# Nanobody mutations against the putative N-acetyltransferase YhbS

The target is the putative N-acetyltransferase YhbS from *Marinilabilia salmonicolor*.

Target sequence: MKGKEIKILQAKDADLKHILFVDKTVFGSNEKADLTARIIKDNAAQPVVTFLAFDDQTAVGYAIFANAEVDGWHQSDHVSILAPLAVIPEYKDSQVNKLLIEEGIKKLKQMGTEMVFTFGNPEYYKKFGFVPEAESFGFAPPATLTNESREKWMVQALTLKGLSKNVGSVVCSESMNKPEFWGL

Starting nanobody, numbered sequentially along the chain: EVQLVESGGGLVRAGGSLRLSCAASLRNTDDPFLEMGWFRQDPGKEREFVAAIYWRSGRTSYPDSVKGRFTISKDNARNAVYLQMNNLKPEDTAVYYCAVHETDPDTLRTLFYWGQGTQVTVSS

A model of the two together, with the target as the first chain:
């Protein structure tokens, strides 16, 4: 990375092609890219915040933070789901993941988001402040994830108010409620 | 590590007022997400959020149960927050804990710190 810096940008509508490029490179098919495009345009998933990472002119990763609800919470209380997080293999051991997650969480805090959830490898996400087994704190995962390992559904509070234990099932948009979106 | 010291608890009759104070050894007051606040808890019950204030912006947050009766404020010179509690009710009886939310500058993790608590008792 010497002589070049990874640039993180919040994605705009014109940047969708870069997200789709990363998806095809990482997953090798148009099916995942189509699902990603649907989530970005899904009104039920809004607000959706997407960050892209560039090495020079080449998109090398992205992260999507989509709005979600917790059953029984007041509508003014906001939570988010980090999904997907994708980085092309050549940058897997670089700081691209870290930069994407950090910029996303910073933006969520600016928006007043109370909590952020994710699904994935607990060993990987712990270093970004995610706590595994979110269901043990009373936050059941979306329906498509209920048969998965409990440790993979994780949470991080982003505000003092987010530490309130007002439990409930996490409800995502229908576009996210598909096994193939989660890599299952 | 942030050190927190609460004071101002005590016994008060219903309808009365109390003012809680919390002094903190804040490390990075330039953090736009630095937040101080109050929680309360009775034995055997879950901890309840009471109030928070963002250090830089001054933006505040309250649950419906105390909105209009409790006010959080800050004193930048003393690195302290105050909770003014008016029109107190017996159901406000609890141990009140000061809390700080900060971002770890090295790992960017969200860190939470708690005081030891101060008792507030509201008699009928």
């Amino acid at each position: 990375m010497k002589g070049k810096e990874i640039k993180i940008l919040q994605a705009k509508d014109a940047d969708l092609k870069h997200i789709l490029f990363v998806d095809k490179t990482v997953f090798g098919s148009n099916e995942k890219a189509d699902l990603t495009a649907r989530i970005i345009k899904d009104n039920a998933a809004q607000p959706v915040v997407t960050f892209l990472a560039f090495d020079d002119q080449t998109a090398v990763g992205y992260a999507i933070f989509a709005n979600a609800e917790v059953d029984g919470w007041h509508q003014s209380d906001h939570v988010s789901i980090l999904a997907p997080l994708a980085v092309i293999p050549e940058y897997k051991d670089s700081q691209v993941n870290k930069l994407l997650i950090e910029e996303g969480i910073k933006k969520l805090k600016q928006m007043g988001t109370e909590m952020v959830f994710t699904f994935g490898n607990p060993e990987y996400y712990k270093k970004f402040g995610f706590v595994p087994e979110a269901e043990s704190f009373g936050f059941a995962p979306p329906a498509t994830l209920t048969n998965e390992s409990r440790e993979k559904w994780m949470v991080q509070a982003l505000t003092l108010k987010g530490l309130s234990k007002n439990v409930g099932s996490v409800v995502c948009s229908e576009s996210m409620n598909k096994p193939e979106f989660w890599g299952l | 590590e942030v050190q927190l010291v609460e004071s101002g608890g005590g016994l008060v009759r219903a309808g009365g007022s109390l003012r809680l104070s919390c002094a903190a050894s804040l490390r990075n007051t330039d953090d736009p997400f630095l937040e101080m606040g109050w929680f309360r808890q009775d034995p055997g019950k879950e901890r309840e959020f009471v109030a928070a204030i963002y250090w830089r912006s001054g933006r505040t947050s309250y649950p419906d149960s105390v909105k209009g009766r409790f006010t959080i404020s800050k004193d930048n010179a003393r690195n302290a927050v105050y909770l003014q509690m008016n029109n107190l009710k017996p159901e406000d009886t609890a141990v009140y804990y000061c809390a700080v939310h900060e971002t770890d500058p090295d790992t960017l993790r969200t860190l939470f710190y708690w005081g030891q608590g101060t008792q507030v008792t509201v008699s009928s």

Every structure and binding outcome here comes from computation, and nothing has been measured.

## Around target L160 and K161

Q: Binder H101, in CDR3, rests against target L160. Which way does H101->A shift predicted affinity?

A: Sharply upward, and this design becomes the reference. Alanine keeps the L160 contact, and binder R109 gains one with target F128. A small nonpolar group probably suits the leucine better than a bulky, polar histidine.

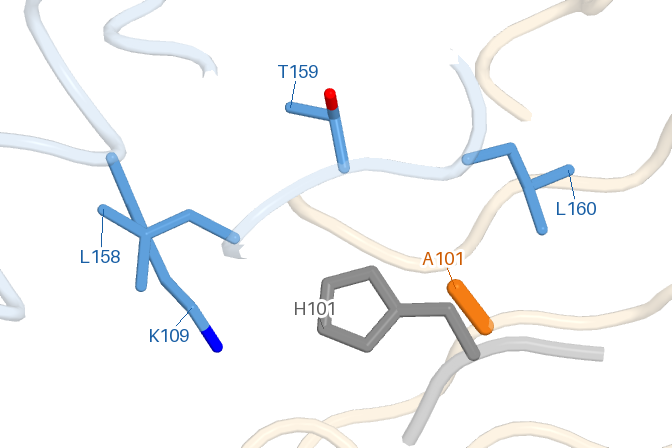
H101->A beside target K109, L158, T159 and L160, with the old side chain gray, the new one orange and target residues blue. These views use one predicted model apiece and draw its polar contacts as dashes; the discussion ignores those that don't recur across predictions.

Q: Binder S61, in CDR2, only grazes target K161. Can we order S61->G without worrying about losing binding?

A: Yes, predicted binding holds about steady, and we keep the reference. Glycine makes no lasting contact, so the serine apparently contributes little.

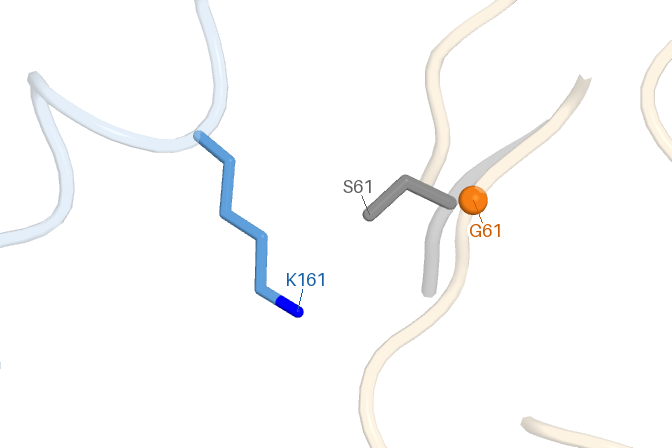
S61->G near target K161.

Q: Binder F33, in CDR1, lies against target K109 and Q110, while A52, in CDR2, meets L160. Is F33->Y/A52->L likely to hurt the interaction?

A: Yes, the prediction is worse, so neither mutation stays. Tyrosine keeps both contacts, but L52 meets K161 instead of L160. Binder F49 also loses L160, while E35 picks up target T159. Crowding at position 52 is plausible, though the pair cannot be separated.

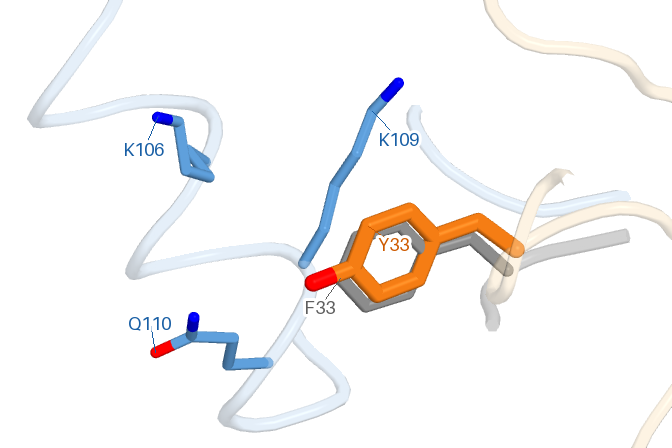
F33->Y with target K106, K109 and Q110.

## CDR3 and the floor of the interface

Q: Binder F112, in CDR3, spans target A157, T159, L160 and L163. Is binding gained or reduced with F112->L?

A: Greatly reduced, by prediction, and the reference stands. Leucine reaches only L163, and binder W114 loses its own contact there. This largely nonpolar patch seems to need the ring's breadth.

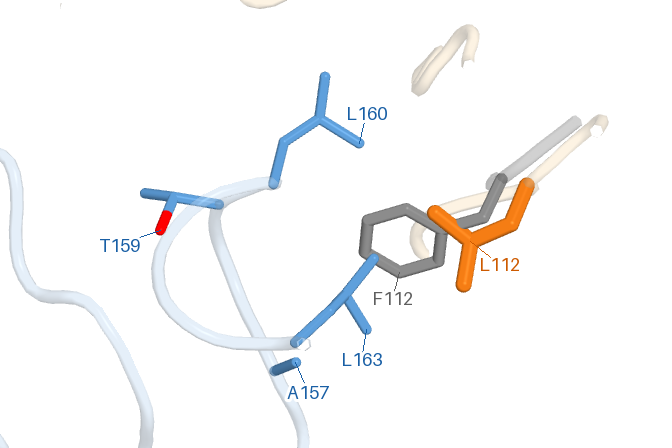
F112->L with target A157, T159, L160 and L163.

Q: Binder G37 brushes target L160, and L108, in CDR3, leans on target E102. In which direction does G37->L/L108->A move affinity?

A: Far downward in the prediction, so we discard it. The complex has no reliable modelled arrangement, leaving no contacts to read. Added bulk at 37 or lost surface at 108 could be responsible.

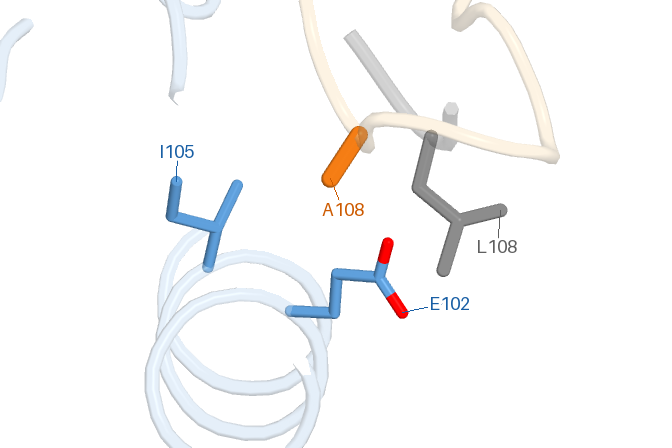
L108->A near target E102 and I105, with the variant laid onto the earlier design's pose.

Q: Binder T103, in CDR3, hydrogen-bonds to target K109. Is T103->E safe to order?

A: No, binding is expected to drop steeply, and threonine stays. Glutamate forms a salt bridge with K109, and binder E35 gains target T159. However, binder F33 loses K109 and Q110, and F39 loses L163. The longer side chain may buy its charge pair by displacing the packing around it.

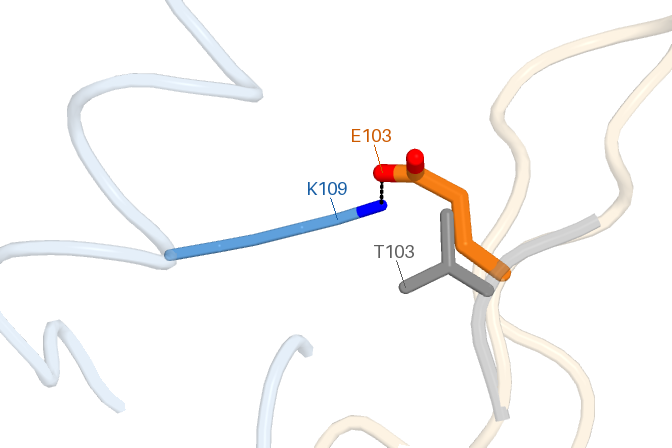
T103->E with target K109.

Q: Binder Y54, in CDR2, skims target T159, and F112 covers A157, T159, L160 and L163. Would Y54->I/F112->W harm the interaction?

A: Yes, it is predicted to, and the reference is unchanged. Isoleucine has no stable contact, while tryptophan keeps all of phenylalanine's partners. The larger ring may fit less well, but the contacts do not settle which mutation costs more.

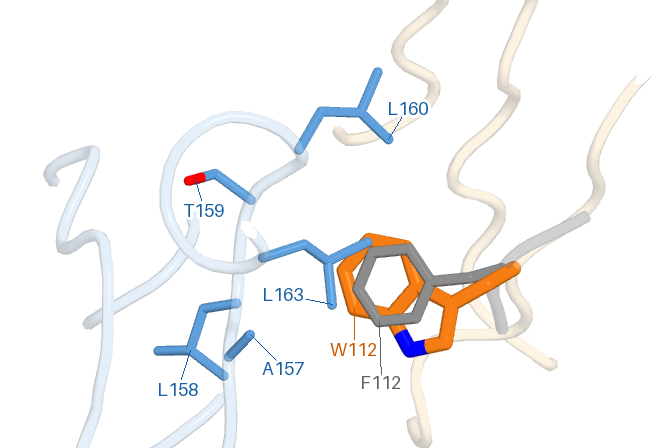
F112->W against target A157 through L160 and L163.

Q: Binder A52 sits against target L160. Does A52->Y on its own gain or lose binding?

A: It loses a great deal of predicted binding and is dropped. Like leucine earlier, tyrosine meets K161 instead, and binder F49 loses L160. The repeated pattern suggests that large residues here unseat the target's leucine.

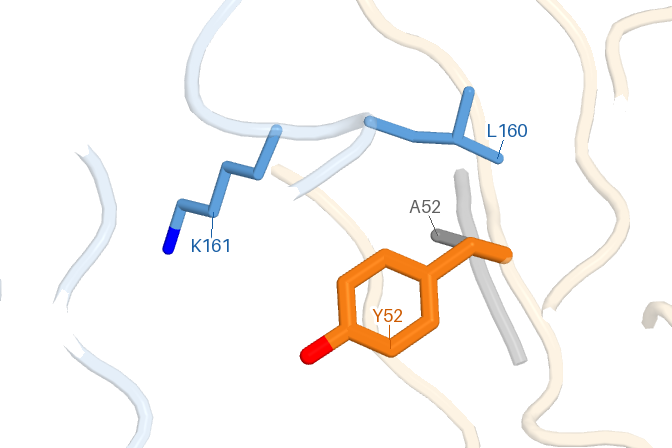
A52->Y with target L160 and K161.

## The target's helices and neighbouring loops

Q: In CDR3, binder L108 touches target E102, and T110 hydrogen-bonds to target K109. Where does L108->P/T110->I send affinity?

A: Downward, in the model, so both are left behind. Proline touches E102, I105 and F128, isoleucine touches K109 and L158, and binder E35 gains T159. The hydrogen bond from position 110 is gone, however. That loss, or proline's constraint on the loop, may outweigh the wider contact.

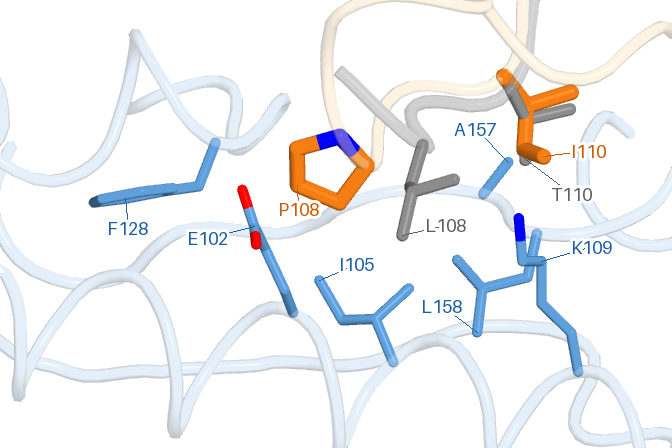
L108->P/T110->I among target E102, I105, K109, F128, A157 and L158.

Q: Binder E35, in CDR1, touches target L160 and hydrogen-bonds to its backbone, while binder R109, in CDR3, lies along target F128 and G129. Can we order E35->Q/R109->Q without fear for binding?

A: Yes, predicted binding improves, and this is the new reference. Q35 keeps the L160 interactions and adds T159. Q109 keeps its neighbours and adds a hydrogen bond to the backbone of target K127. Neutral amides may bond to backbone at less cost than partly buried charges, though neither mutation can claim the gain alone.

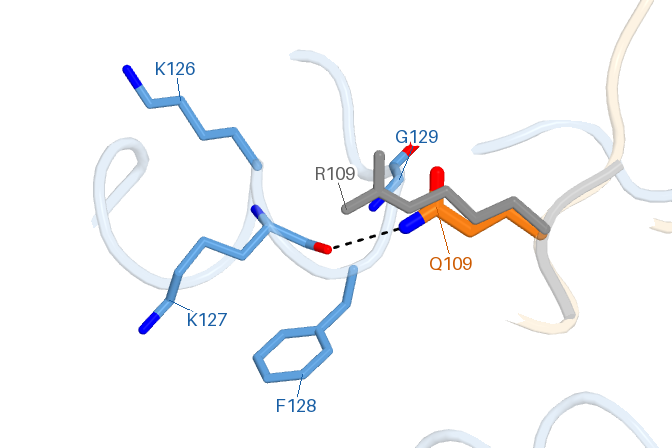
R109->Q beside target K126, K127, F128 and G129.

Q: Binder S57, in CDR2, and L111, in CDR3, make no lasting contact with the target. Is S57->D/L111->H likely to hurt?

A: No, it is predicted to help, and both mutations join the reference. Neither new residue holds a contact either, so the contacts do not explain the gain.

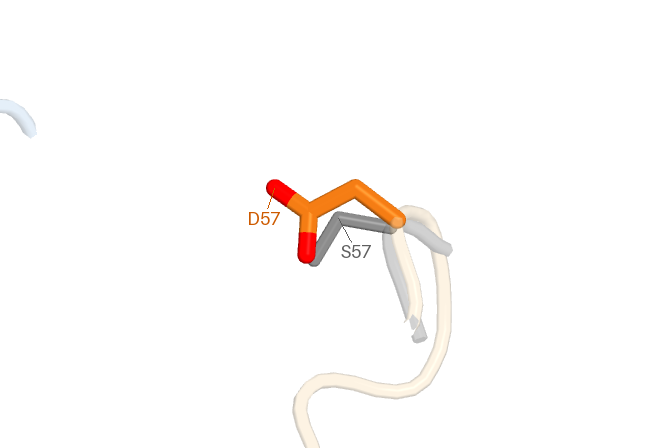
S57->D, with no target residue close enough to draw.

Q: Binder F33 rests on target K109 and Q110. Is binding gained or reduced with F33->V?

A: Heavily reduced, according to the prediction, so phenylalanine stays. Valine has no steady hold on the target, and binder F39 loses L163. Phenylalanine and tyrosine both reach these long helix side chains, whereas valine is probably too short.

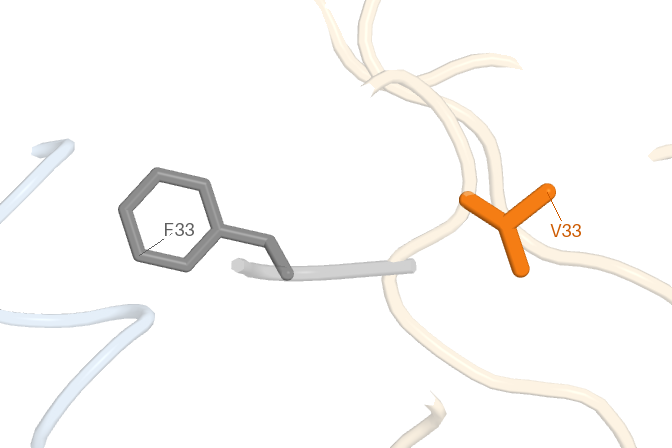
F33->V, with the old binder laid onto the new pose and no target residue close enough to draw.

Q: Binder G37 grazes target L160, and Q109 bonds to the K127 backbone while touching F128 and G129. Which way does G37->Y/Q109->Y shift affinity?

A: Steeply down, as computed, and we keep the reference. No trustworthy pose emerges. Either ring could be at fault, although enlarging position 37 is a feature shared with an earlier design that also lost its pose.

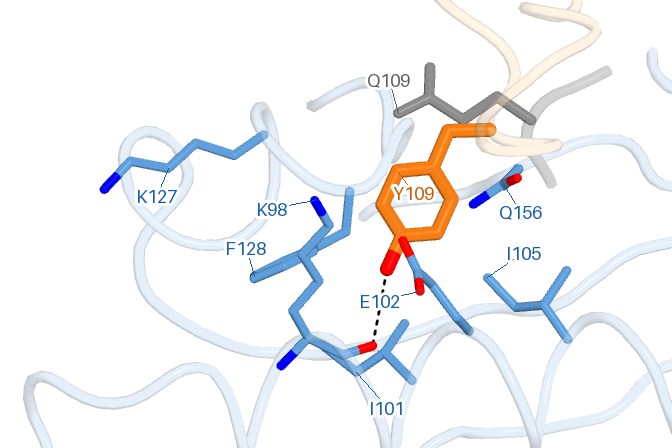
Q109->Y among target residues including E102, I105, K127, F128 and Q156.

Q: In CDR3, binder T107 just reaches target E102, and T110 hydrogen-bonds to target K109. Can we order T107->N/T110->E and count on keeping binding?

A: No, binding is expected to fall, so the threonines remain. Asparagine still only brushes E102. Glutamate touches K109 and L158 and forms a salt bridge with the lysine. As at position 103, a charge pair brings no net benefit, perhaps because a compact hydroxyl fits better, though N107 may share the blame.

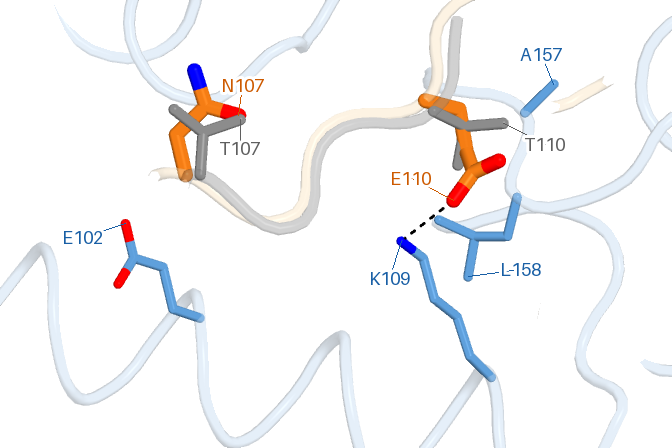
T107->N/T110->E with target E102, K109, A157 and L158.

## The rim and centre of the L160 pocket

Q: Binder Y54 lightly touches target G112 and T159. Will Y54->T damage the interaction?

A: No, the prediction is about the same, and the reference stays. Threonine makes no lasting contact, so the ring seems dispensable. This hints that tryptophan was the costlier half of Y54->I/F112->W.

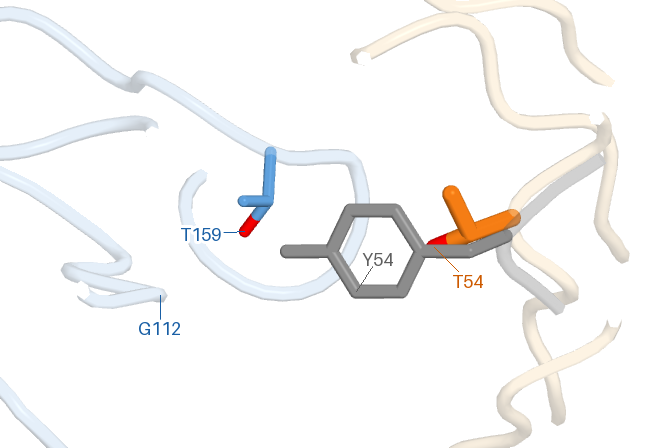
Y54->T near target G112 and T159.

Q: Binder G37 lies at the edge of target L160, and F112 covers A157, T159, L160 and L163. Is binding gained or reduced with G37->V/F112->V?

A: Predicted binding is much reduced, and neither is kept. The model finds no dependable pose. Both mutations are suspect, since one shrinks a ring that leucine could not replace and the other adds bulk beside L160.

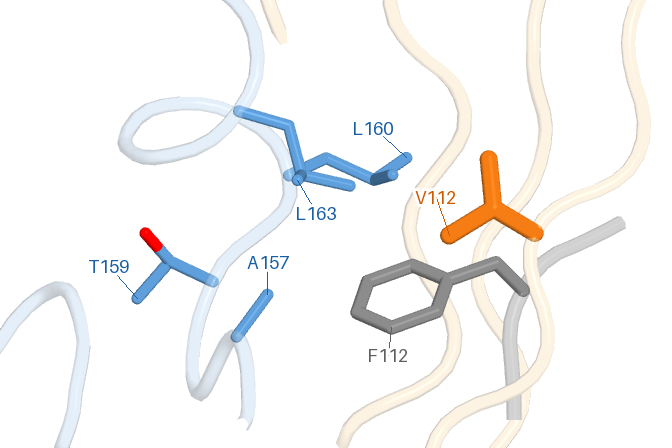
F112->V with target A157, T159, L160 and L163.

Q: In CDR3, binder A99 touches target L160, and T103 hydrogen-bonds to target K109. In which direction does A99->Y/T103->W take affinity?

A: Strongly downward in the prediction, leaving the reference in place. Again the binder cannot be placed with confidence. Large rings probably overfill one or both sites, and tryptophan also removes the hydroxyl that bonds to K109.

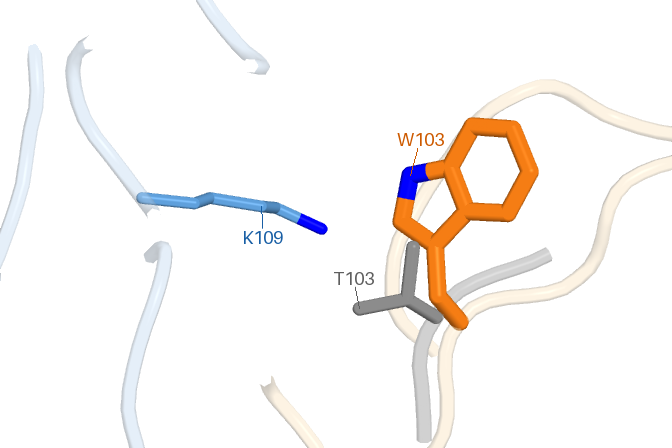
T103->W near target K109, with the variant laid onto the earlier design's pose.

Q: Binder G37 only just meets target L160. Can we order G37->A, a single added methyl group, without worry?

A: No, predicted binding drops sharply, and glycine stays. Alanine does contact L160, but binder F49 and A52 both lose it. Glycine apparently leaves the space that lets L160 settle among its other partners. That also fits the designs carrying leucine, tyrosine or valine here.

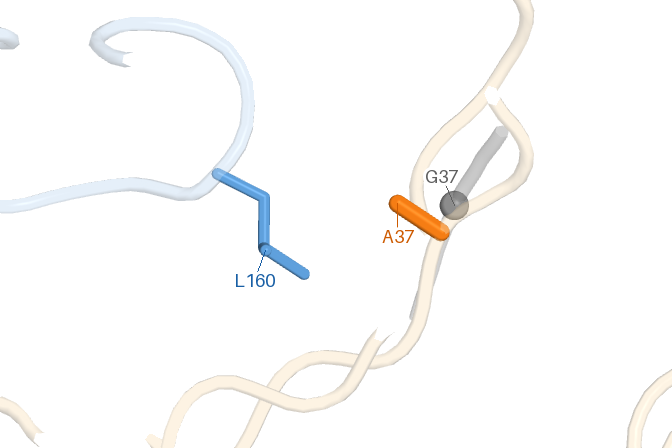
G37->A with target L160.

## The complete interface

The best design carries E35->Q/S57->D/H101->A/R109->Q/L111->H. It is predicted to bind far better than the starting nanobody, with a confidently modelled interface.

Its sequence: EVQLVESGGGLVRAGGSLRLSCAASLRNTDDPFLQMGWFRQDPGKEREFVAAIYWRDGRTSYPDSVKGRFTISKDNARNAVYLQMNNLKPEDTAVYYCAVAETDPDTLQTHFYWGQGTQVTVSS

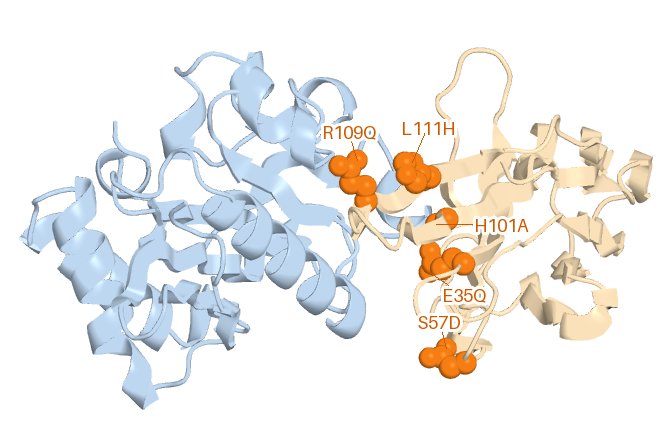
The whole final complex, with the target pale blue, the binder pale orange and side chains that differ from the start as orange spheres.

The predictions favor a binder that makes room for target L160. Small residues at binder positions 37, 52, 99 and 101 line that space, with glycine preferred at 37 and alanine clearly preferred to histidine at 101. Binder F39, F49 and F112 supply aromatic walls, W114 covers target L163, and Q35 bonds to the L160 backbone. Phenylalanine is the best residue tried at 112.

On the target's helix, the predictions favor a ring at binder position 33 against K109 and Q110, threonines at 103 and 110 bonding to K109, and L108 against E102 and K106. Binder Q109 adds a bond to the backbone of target K127. Framework E46 and D64 meet target K165 and H74, though their importance is untested. Binder positions 54 and 61 appear tolerant, while D57 and H111 help as a pair for reasons the contacts do not show.

The predictions argue against filling the space around L160, shrinking the rings at 33 or 112, and trading the threonines for glutamates to pair with target K109. A new contact can cost more than it gains when it displaces the surrounding ones.